Researcher: The target is the uncharacterized protein YecH from Escherichia coli.

Target sequence: MDSIHGHEVLNMMIESGEQYTHASLEAAIKARFGEQARFHTCSAEGMTAGELVAFLAAKGKFIPSKDGFSTDQSKICRH

Starting binder sequence: SRLRELERNDRFLQRLIRRALRTGRPVAAQLAMAARFPAFSDADVIRYLERQIRRASSPAVRRVLRRFVRFYREP

Structure prediction before any mutation:
């Protein structure tokens, strides 16, 4: 019911066009989805915002730049 | 071989499996594996984990190991 797919966070990043750090992304996720929101992907469930950020980083979903990192549509799995 | 090199981490893997079983949450173990094994290709880690699945006697352990494989296969 309350679990949010990690794709929603990737979409948020694309829509905002911002560059993030781990801390600023975690804060943005909590502001958008709530401090108590939980997140899932196909291999993990029940993640906090901080755990999701670490998960997405470990899966290579972030594109580094001089000001932090972002993502793009190619990182969103259609399967 | 790379598989034999990965097998040097069998005790580490067993600790992660126990933690996942105790907490009911594989994510911390999945992240710990990603931090431990960056020198290995995903395919090599998957082969290592699949061997561990074949050797496991407990259905609960096999289920955790399949969640670890799924992490590496997630695009």
């Amino acid at each position: 019911m309350d679990s949010i797919h990690g794709h929603e966070v990737l979409n948020m990043m694309i829509e905002s066009g911002e560059q993030y750090t781990h801390a600023s992304l975690e804060a943005a996720i909590k502001a958008r989805f709530g401090e108590q929101a939980r997140f899932h992907t196909c291999s993990a469930e029940g993640m906090t915002a901080g755990e999701l950020v670490a998960f997405l980083a470990a899966k290579g979903k972030f594109i580094p730049s001089k000001d932090g990192f972002s993502t793009d549509q190619s990182k969103i799995c259609r399967h | 071989s790379r598989l034999r090199e990965l097998e040097r981490n069998d005790r580490f893997l067993q600790r992660l499996i126990r933690r996942a079983l105790r907490t009911g949450r594989p994510v911390a173990a999945q992240l710990a594996m990603a931090a431990r094994f960056p020198a290995f290709s995903d395919a090599d880690v998957i082969r290592y984990l699949e061997r561990q699945i074949r050797r496991a006697s407990s259905p609960a352990v096999r289920r955790v190991l399949r969640r670890f494989v799924r992490f590496y296969r997630e695009p």

Modeller: All structures and outcomes here are computed predictions, and none is a measurement.

Researcher: What happens when the binder takes Gln30 to Met, Ala39 to Gly and Ala60 to Asp?

Modeller: Predicted binding is essentially unchanged, so the starting design stays. In helix 2, Gln30 hydrogen-bonds to the backbone of target Ser43, whereas the nonpolar Met only grazes target Ser43 and Ala44. Binder positions 39, in a loop, and 60, in helix 4, have no lasting target contact before or after.

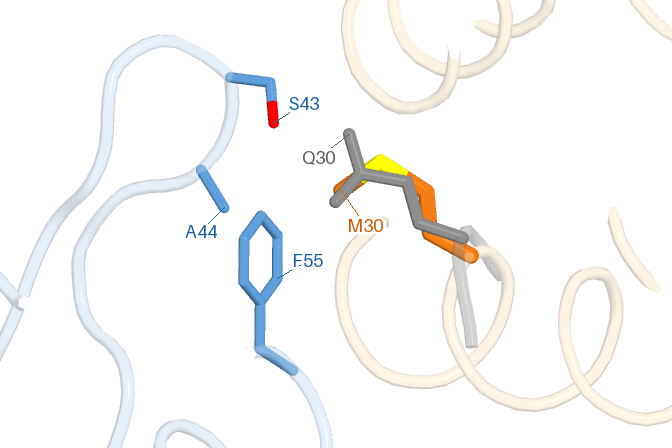
Gln30 to Met beside target Ser43, Ala44 and Phe55, with the old side chain gray, the new one orange and target residues blue. The close-ups each come from a single predicted structure, whose polar contacts are dashed; a bond that most other predictions lack is treated as absent in the text.

Researcher: What about Arg25 to Tyr, Val27 to His, Ala34 to Val and Tyr72 to Gln?

Modeller: Predicted binding is greatly reduced, and the binder cannot be placed reliably. Its loop residue Arg25 normally forms a salt bridge with target Glu51 and a hydrogen bond to the backbone of target Gly46, while Val27 in helix 2 rests against target Met47. Losing the charge and making a hydrophobic contact polar could both hurt, but neither substitution is isolated.

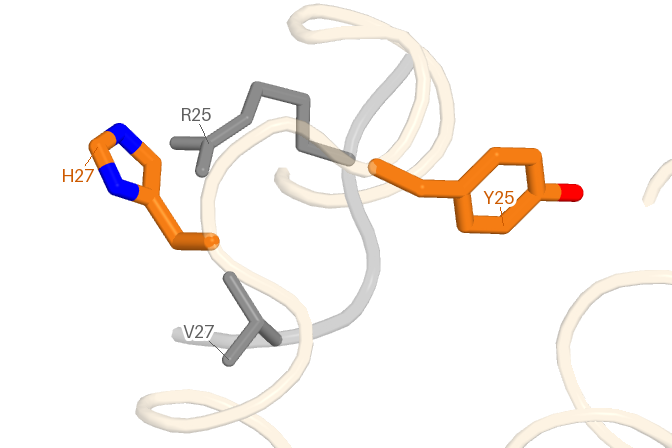
Arg25 to Tyr and Val27 to His, with the old binder laid onto the new pose.

Researcher: And Leu31 to Trp, Ala34 to Leu, Arg67 to His and Tyr72 to Trp?

Modeller: This also sharply reduces predicted binding, leaving no dependable pose. In the starting binder, Leu31 of helix 2 sits against target Ala54 and Phe55, and Arg67 of helix 4 pairs with target Glu45 and hydrogen-bonds to the target's Ser43 backbone. The larger side chains may crowd the interface, and His lacks the reach and reliable charge of Arg.

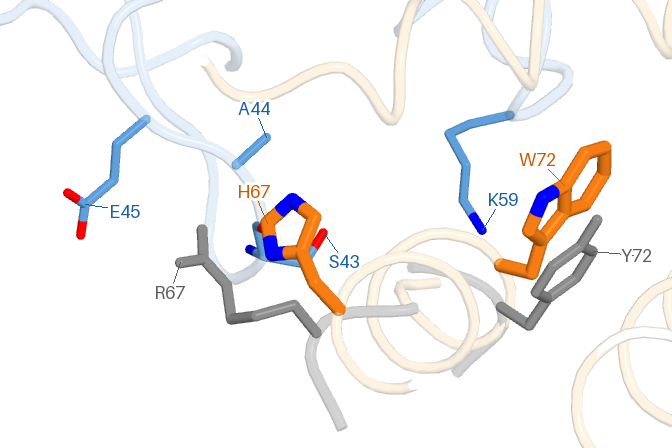
Arg67 to His and Tyr72 to Trp, with target Ser43, Ala44, Glu45 and Lys59.

Researcher: How does a variant with Arg11 to Asp, Arg25 to Asn and Gln52 to Arg fare?

Modeller: Its predicted binding is reduced. The short, neutral Asn25 loses the links to target Gly46 and Glu51. Elsewhere, binder Leu31 comes off target Phe55, and binder Arg67 loses its salt bridge. Positions 11 and 52, in binder helices 1 and 3, make no steady contact, though their altered charges could matter indirectly.

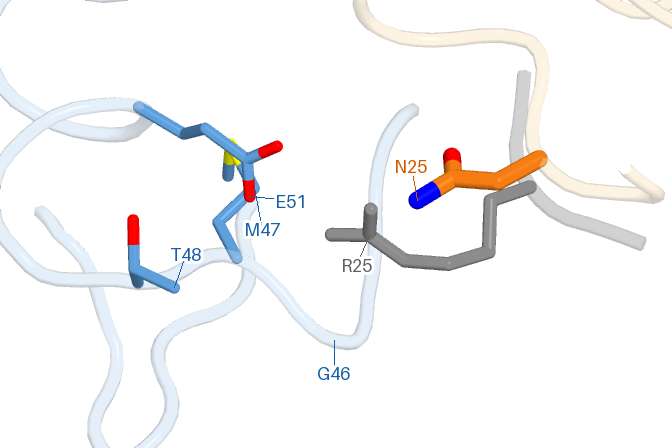
Arg25 to Asn, with target Gly46, Met47, Thr48 and Glu51.

Researcher: What comes of Asn9 to His, Gln30 to Met and Tyr72 to Phe?

Modeller: Predicted binding stays about the same, and nothing is kept. Binder position 9 in helix 1 is off the interface, Met30 brushes target Ser43, and either ring at 72 in helix 4 just reaches target Lys59. Binder Val27 gains packing against target Glu51, perhaps offsetting the lost salt bridge to target Glu45 and some lost packing on target Lys59 and Cys77.

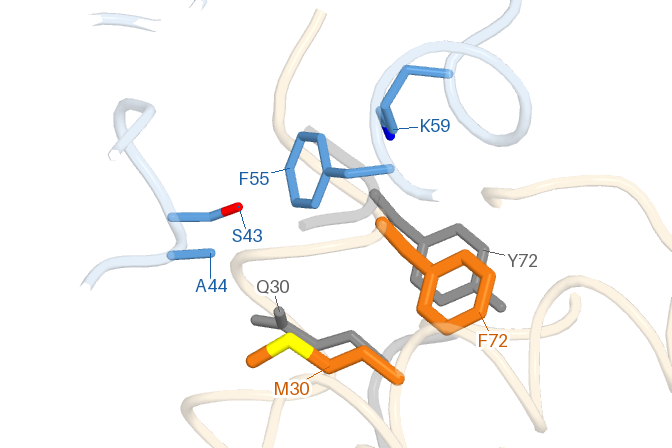
Gln30 to Met and Tyr72 to Phe, with target Ser43, Ala44, Phe55 and Lys59.

Researcher: What about Ala34 to Phe, Glu74 to Leu and Pro75 to Trp?

Modeller: Predicted binding falls steeply, with no trustworthy pose. In the binder's tail, Glu74 ordinarily hydrogen-bonds to target Thr41 and Ser43 and lies against target Cys42, Phe55 and Lys59. Pro75 meets target Cys77 and makes a backbone hydrogen bond to target Lys61. A Leu side chain cannot hydrogen-bond, which is one likely cost, though the added aromatic bulk may contribute.

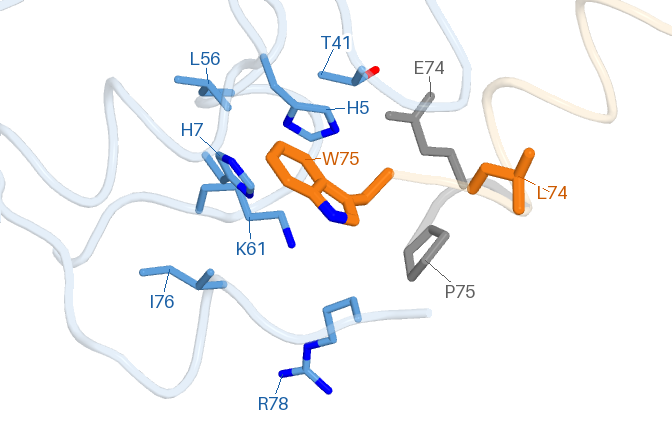
Pro75 to Trp and Glu74 to Leu near target residues including Thr41, Leu56 and Lys61, with the old binder laid onto the new pose.

Researcher: And Arg67 to Thr, Arg70 to Met and Phe71 to Leu, all in helix 4?

Modeller: Together they greatly reduce predicted binding, and the binder's placement becomes uncertain. Originally, Arg70 leans on target Ser43, and Phe71 lies against target Phe55 and Lys59. Leu may fill that space less well than a ring, and Thr67 cannot form the salt bridge to target Glu45.

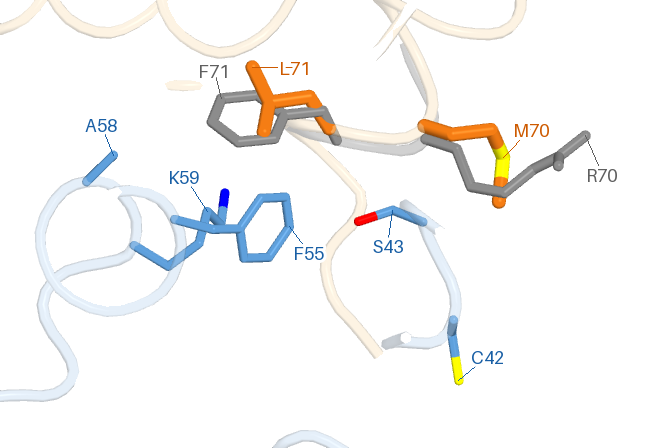
Phe71 to Leu and Arg70 to Met, with target Cys42, Ser43, Phe55, Ala58 and Lys59.

Researcher: What do Ala29 to Gly, Ala60 to Asp and Val64 to Ile do?

Modeller: They improve predicted binding, making this the best design so far. Binder position 29 in helix 2 and positions 60 and 64 in helix 4 have no persistent target contact in either form, so contacts do not explain the gain. The helices may settle differently against each other.

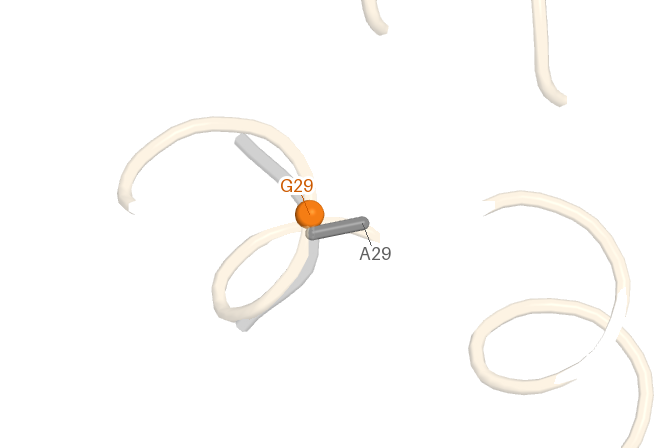
Ala29 to Gly, with no target residue close enough to draw.

Researcher: On that design, what about Ala20 to Val, Gln30 to Met, Ala39 to Gly and Asp44 to Glu?

Modeller: Predicted binding is improved again, and all four are carried forward. Met30 trades the hydrogen bond to target Ser43 for packing on target Ala44, whose methyl group suits a nonpolar partner. The others stay off the interface. Earlier variants containing Met30 show no gain, so any benefit from it may depend on the accompanying substitutions.

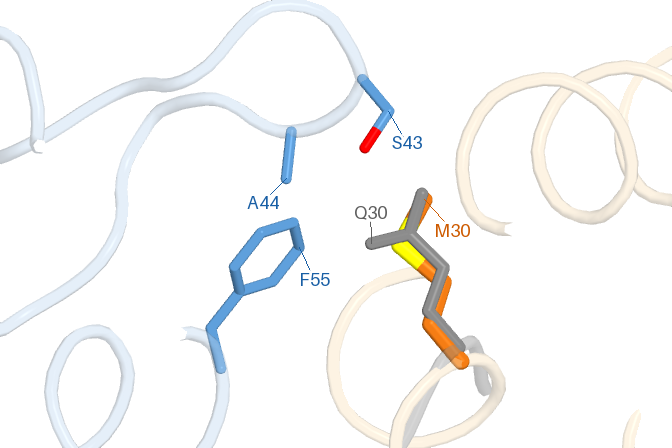
Gln30 to Met, with target Ser43, Ala44 and Phe55.

Researcher: How about adding Asn9 to His, Ala43 to Arg and Arg47 to Leu?

Modeller: These leave predicted binding about level and are not adopted. They lie in binder helices 1 and 3, where neither the old nor the new residues consistently engage the target.

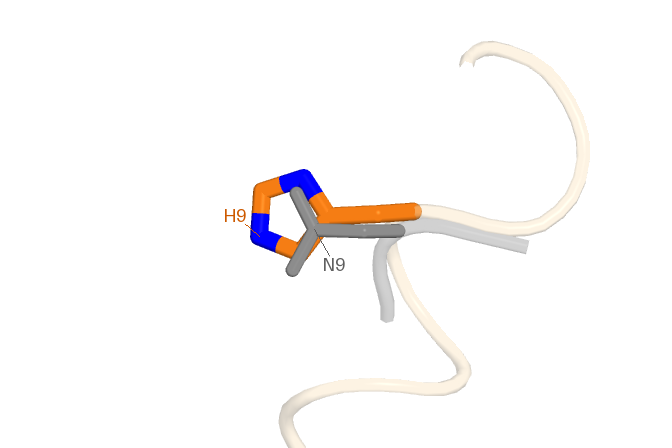
Asn9 to His, with no target residue within drawing range.

Researcher: What follows from Met30 to Glu, Tyr72 to Phe and Pro75 to Gln?

Modeller: A large reduction in predicted binding. Glu30 only skims target Ser43, Ala44 and Phe55, and its charge may suit that largely nonpolar spot poorly. Gln75 keeps the backbone bond to target Lys61 and contact with target His79, but exchanges target Cys77 for Arg78. Phe72 remains marginal. Binder Arg67 also loses its salt bridge, and binder Arg70 its packing on target Ser43.

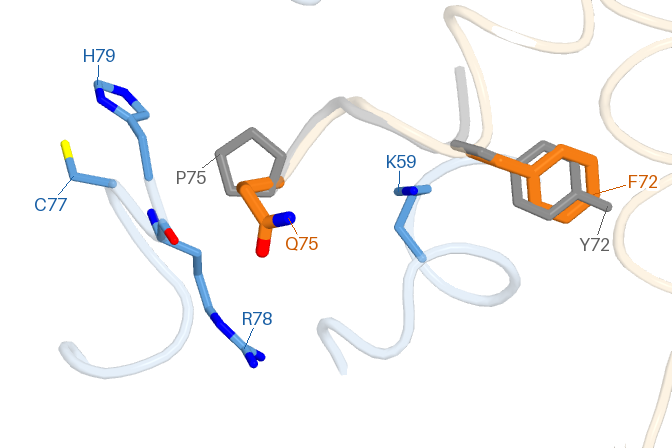
Pro75 to Gln and Tyr72 to Phe, with target Lys59, Cys77, Arg78 and His79.

Researcher: And Gly29 to Ala, Met30 to Gln and Tyr72 to Trp?

Modeller: Predicted binding is much reduced. Gln30 makes only glancing contact with target Ser43 and Ala44, Ala29 stays clear of the target, and Trp72 hardly meets target Lys59 despite its size. Binder Arg67 and Arg70 lose their hydrogen bonds to the target backbone at Ser43 and Cys42, suggesting that the disturbance spreads beyond the substituted sites.

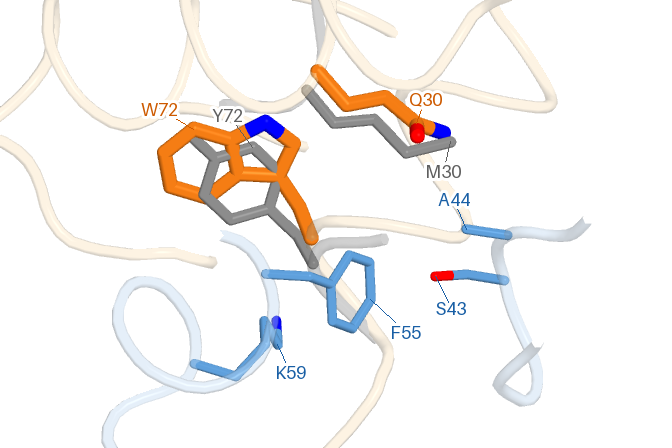
Met30 to Gln and Tyr72 to Trp, with target Ser43, Ala44, Phe55 and Lys59.

Researcher: What about Asn9 to His, Pro38 to Lys and Ala43 to Arg?

Modeller: Predicted binding is improved, and this becomes the best design so far. The contacts offer no explanation, since none of these residues holds the target and binder Arg70 even loses its packing on target Ser43. His9 and Arg43 give no gain alongside Leu47, which hints at the binder's loop residue Lys38 without isolating it.

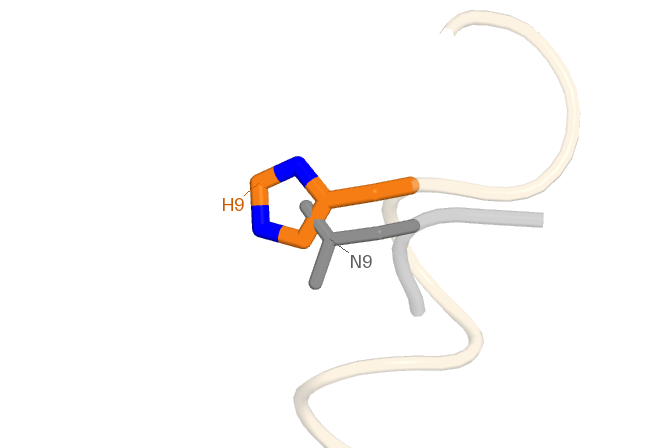
Asn9 to His, with no target residue near enough to show.

Researcher: From there, how do Leu3 to Glu, Gly29 to Ile and Glu74 to Asp fare?

Modeller: They strongly reduce predicted binding. Asp74 keeps the hydrogen bonds but, being a carbon shorter, no longer packs against target Phe55 and Lys59. Binder Arg25 also loses its salt bridge, Leu31 its packing on target Phe55, and Arg67 its bond to target Ser43. Reach at position 74 may matter, although Glu3 and Ile29 could act without contacting the target.

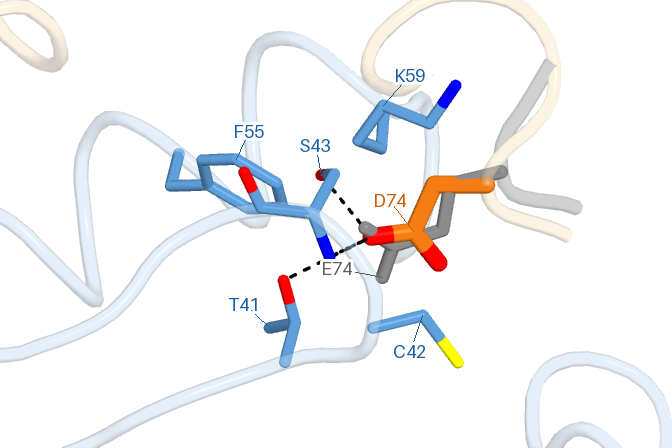
Glu74 to Asp, with target Thr41, Cys42, Ser43, Phe55 and Lys59.

Researcher: What happens with Val27 to Ile, Glu74 to Asp and Pro75 to Phe?

Modeller: Predicted binding is reduced, even though the interface broadens. Ile27 reaches target Glu51 and Phe55 as well as Met47, and Phe75 spreads over a target patch including His7, Leu10 and Leu56. However, packing is lost between Asp74 and target Lys59, position 75 and target Cys77, and binder Leu31 and target Phe55. The added contacts apparently fail to compensate.

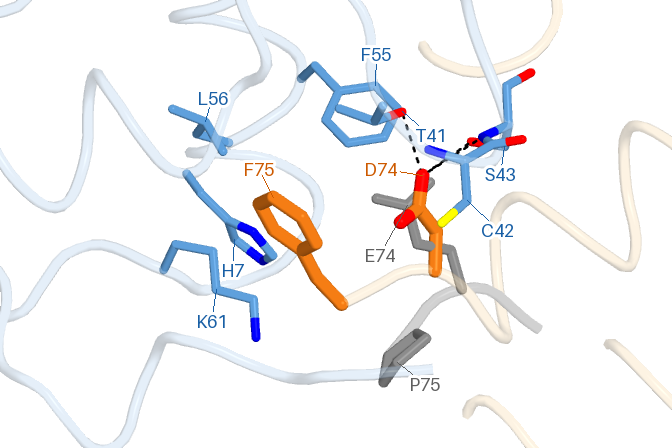
Glu74 to Asp and Pro75 to Phe, with target His7, Thr41, Cys42, Ser43, Phe55, Leu56 and Lys61.

Researcher: And Arg25 to Asn, Gly39 to Lys and Ile64 to Val?

Modeller: There is no real change in predicted binding, so the best design so far stands. Asn25 gives up the salt bridge and merely brushes target Glu51, while binder Arg70 regains its packing on target Ser43. Lys39 and Val64 are off the interface. That salt bridge seems dispensable in this setting.

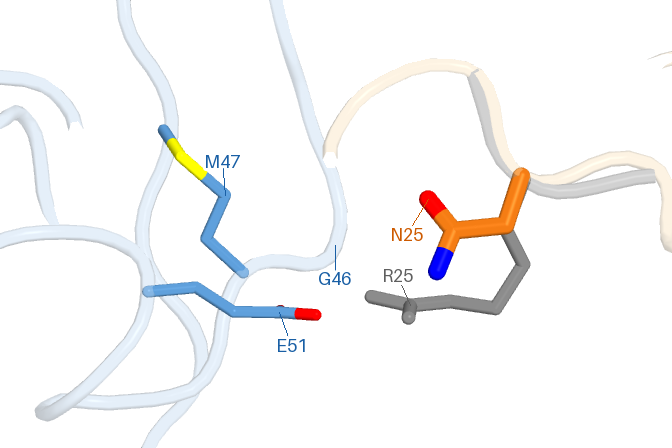
Arg25 to Asn, with target Gly46, Met47 and Glu51.

Researcher: What about Gln14 to Leu, Arg25 to Asn and Met30 to Gln?

Modeller: Here predicted binding is heavily reduced. Gln30 swaps packing on target Ala44 for a hydrogen bond to the target's Ser43 backbone, Asn25 again lacks the salt bridge, and binder Pro75 leaves target Cys77, despite some new packing nearby. Since the previous variant tolerates Asn25, losing Met30 is a plausible cause, though an indirect effect of Leu14 in binder helix 1 remains possible.

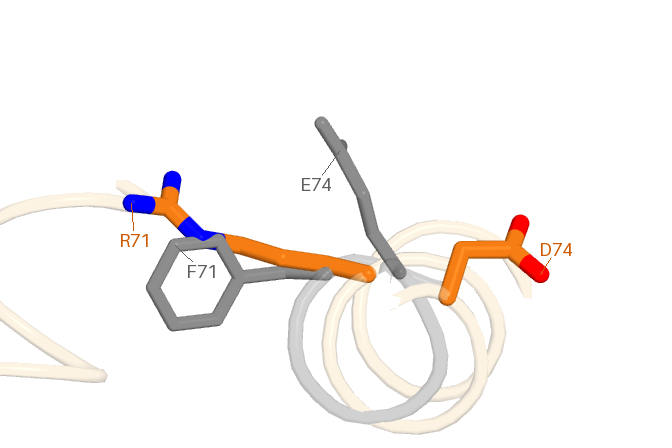
Glu74 to Asp and Phe71 to Arg, with the old binder laid onto the new pose.

Researcher: That skips a variant that comes just before it: Ala34 to Trp, Phe71 to Arg and Glu74 to Asp. How does that one fare?

Modeller: Predicted binding is greatly reduced, and no reliable pose emerges. Arg71 would put a positive charge where the ring lies against target Phe55 and Lys59, Trp34 may crowd target Ala58, and Asp74 has less reach. Their effects cannot be separated. Like the variant with Leu14, Asn25 and Gln30, it is not kept.

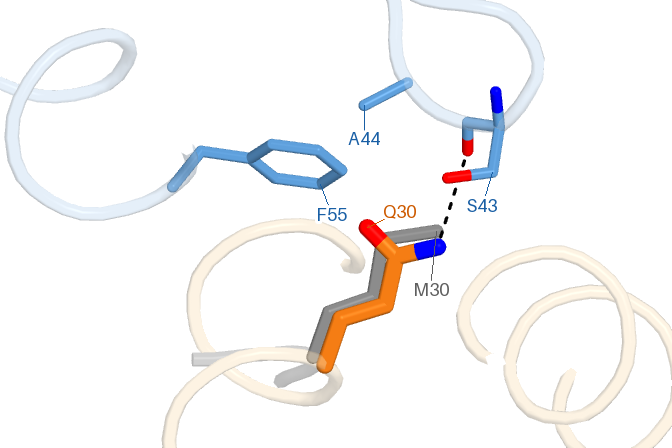
Met30 to Gln, with target Ser43, Ala44 and Phe55.

Researcher: What do Gly29 to Ala, Met30 to Gln, Arg47 to Leu and Ile64 to Val do?

Modeller: Predicted binding drops sharply, and the pose shifts. Binder Ala29 now meets target Ala54, Pro26 meets target Met47 and Glu51, and Met33 meets target Ala58. Meanwhile, binder Val27, Gln30 and Leu31 lose the packing at their positions. Helix 2 appears to present a different, less suitable face.

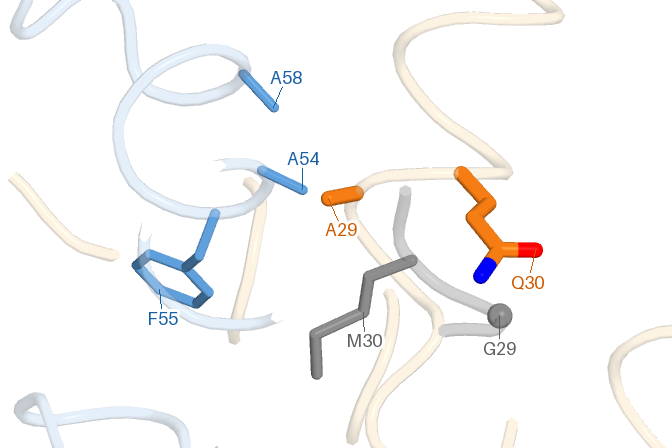
Gly29 to Ala and Met30 to Gln near target Ala54, Phe55 and Ala58, with the old binder laid onto the new pose.

Researcher: Which design is best overall?

Modeller: The one combining Asn9 to His, Ala20 to Val, Ala29 to Gly, Gln30 to Met, Pro38 to Lys, Ala39 to Gly, Ala43 to Arg, Asp44 to Glu, Ala60 to Asp and Val64 to Ile. Its predicted binding is greatly improved over the start, and its interface is modelled with confidence.

Final binder sequence: SRLRELERHDRFLQRLIRRVLRTGRPVAGMLAMAARFKGFSDREVIRYLERQIRRASSPDVRRILRRFVRFYREP

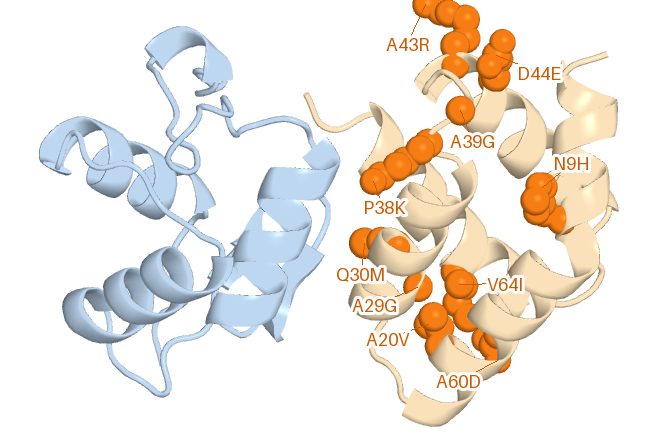
The final complex, with the target pale blue, the binder pale orange and side chains that differ from the start as orange spheres.

Researcher: What does this target want from a binder?

Modeller: The predictions favor moderately sized nonpolar side chains on helix 2: Val27 against target Met47, Met30 against target Ala44, and Leu31 against target Ala54 and Phe55. They also favor a long, positive Arg67 for target Glu45, an aromatic Phe71 for target Phe55 and Lys59, and Pro75 beside target Cys77. Binder Glu74 supplies both hydrogen bonds to target Thr41 and Ser43 and the length to pack nearby. The salt bridge from Arg25 to target Glu51 looks less essential.

The predictions disfavor variants that replace Met30 with a polar residue, enlarge binder Gly29 or Ala34, or shorten Glu74, though these substitutions always come with others. Changes away from the interface can improve predicted binding, while extra contacts alone do not ensure it.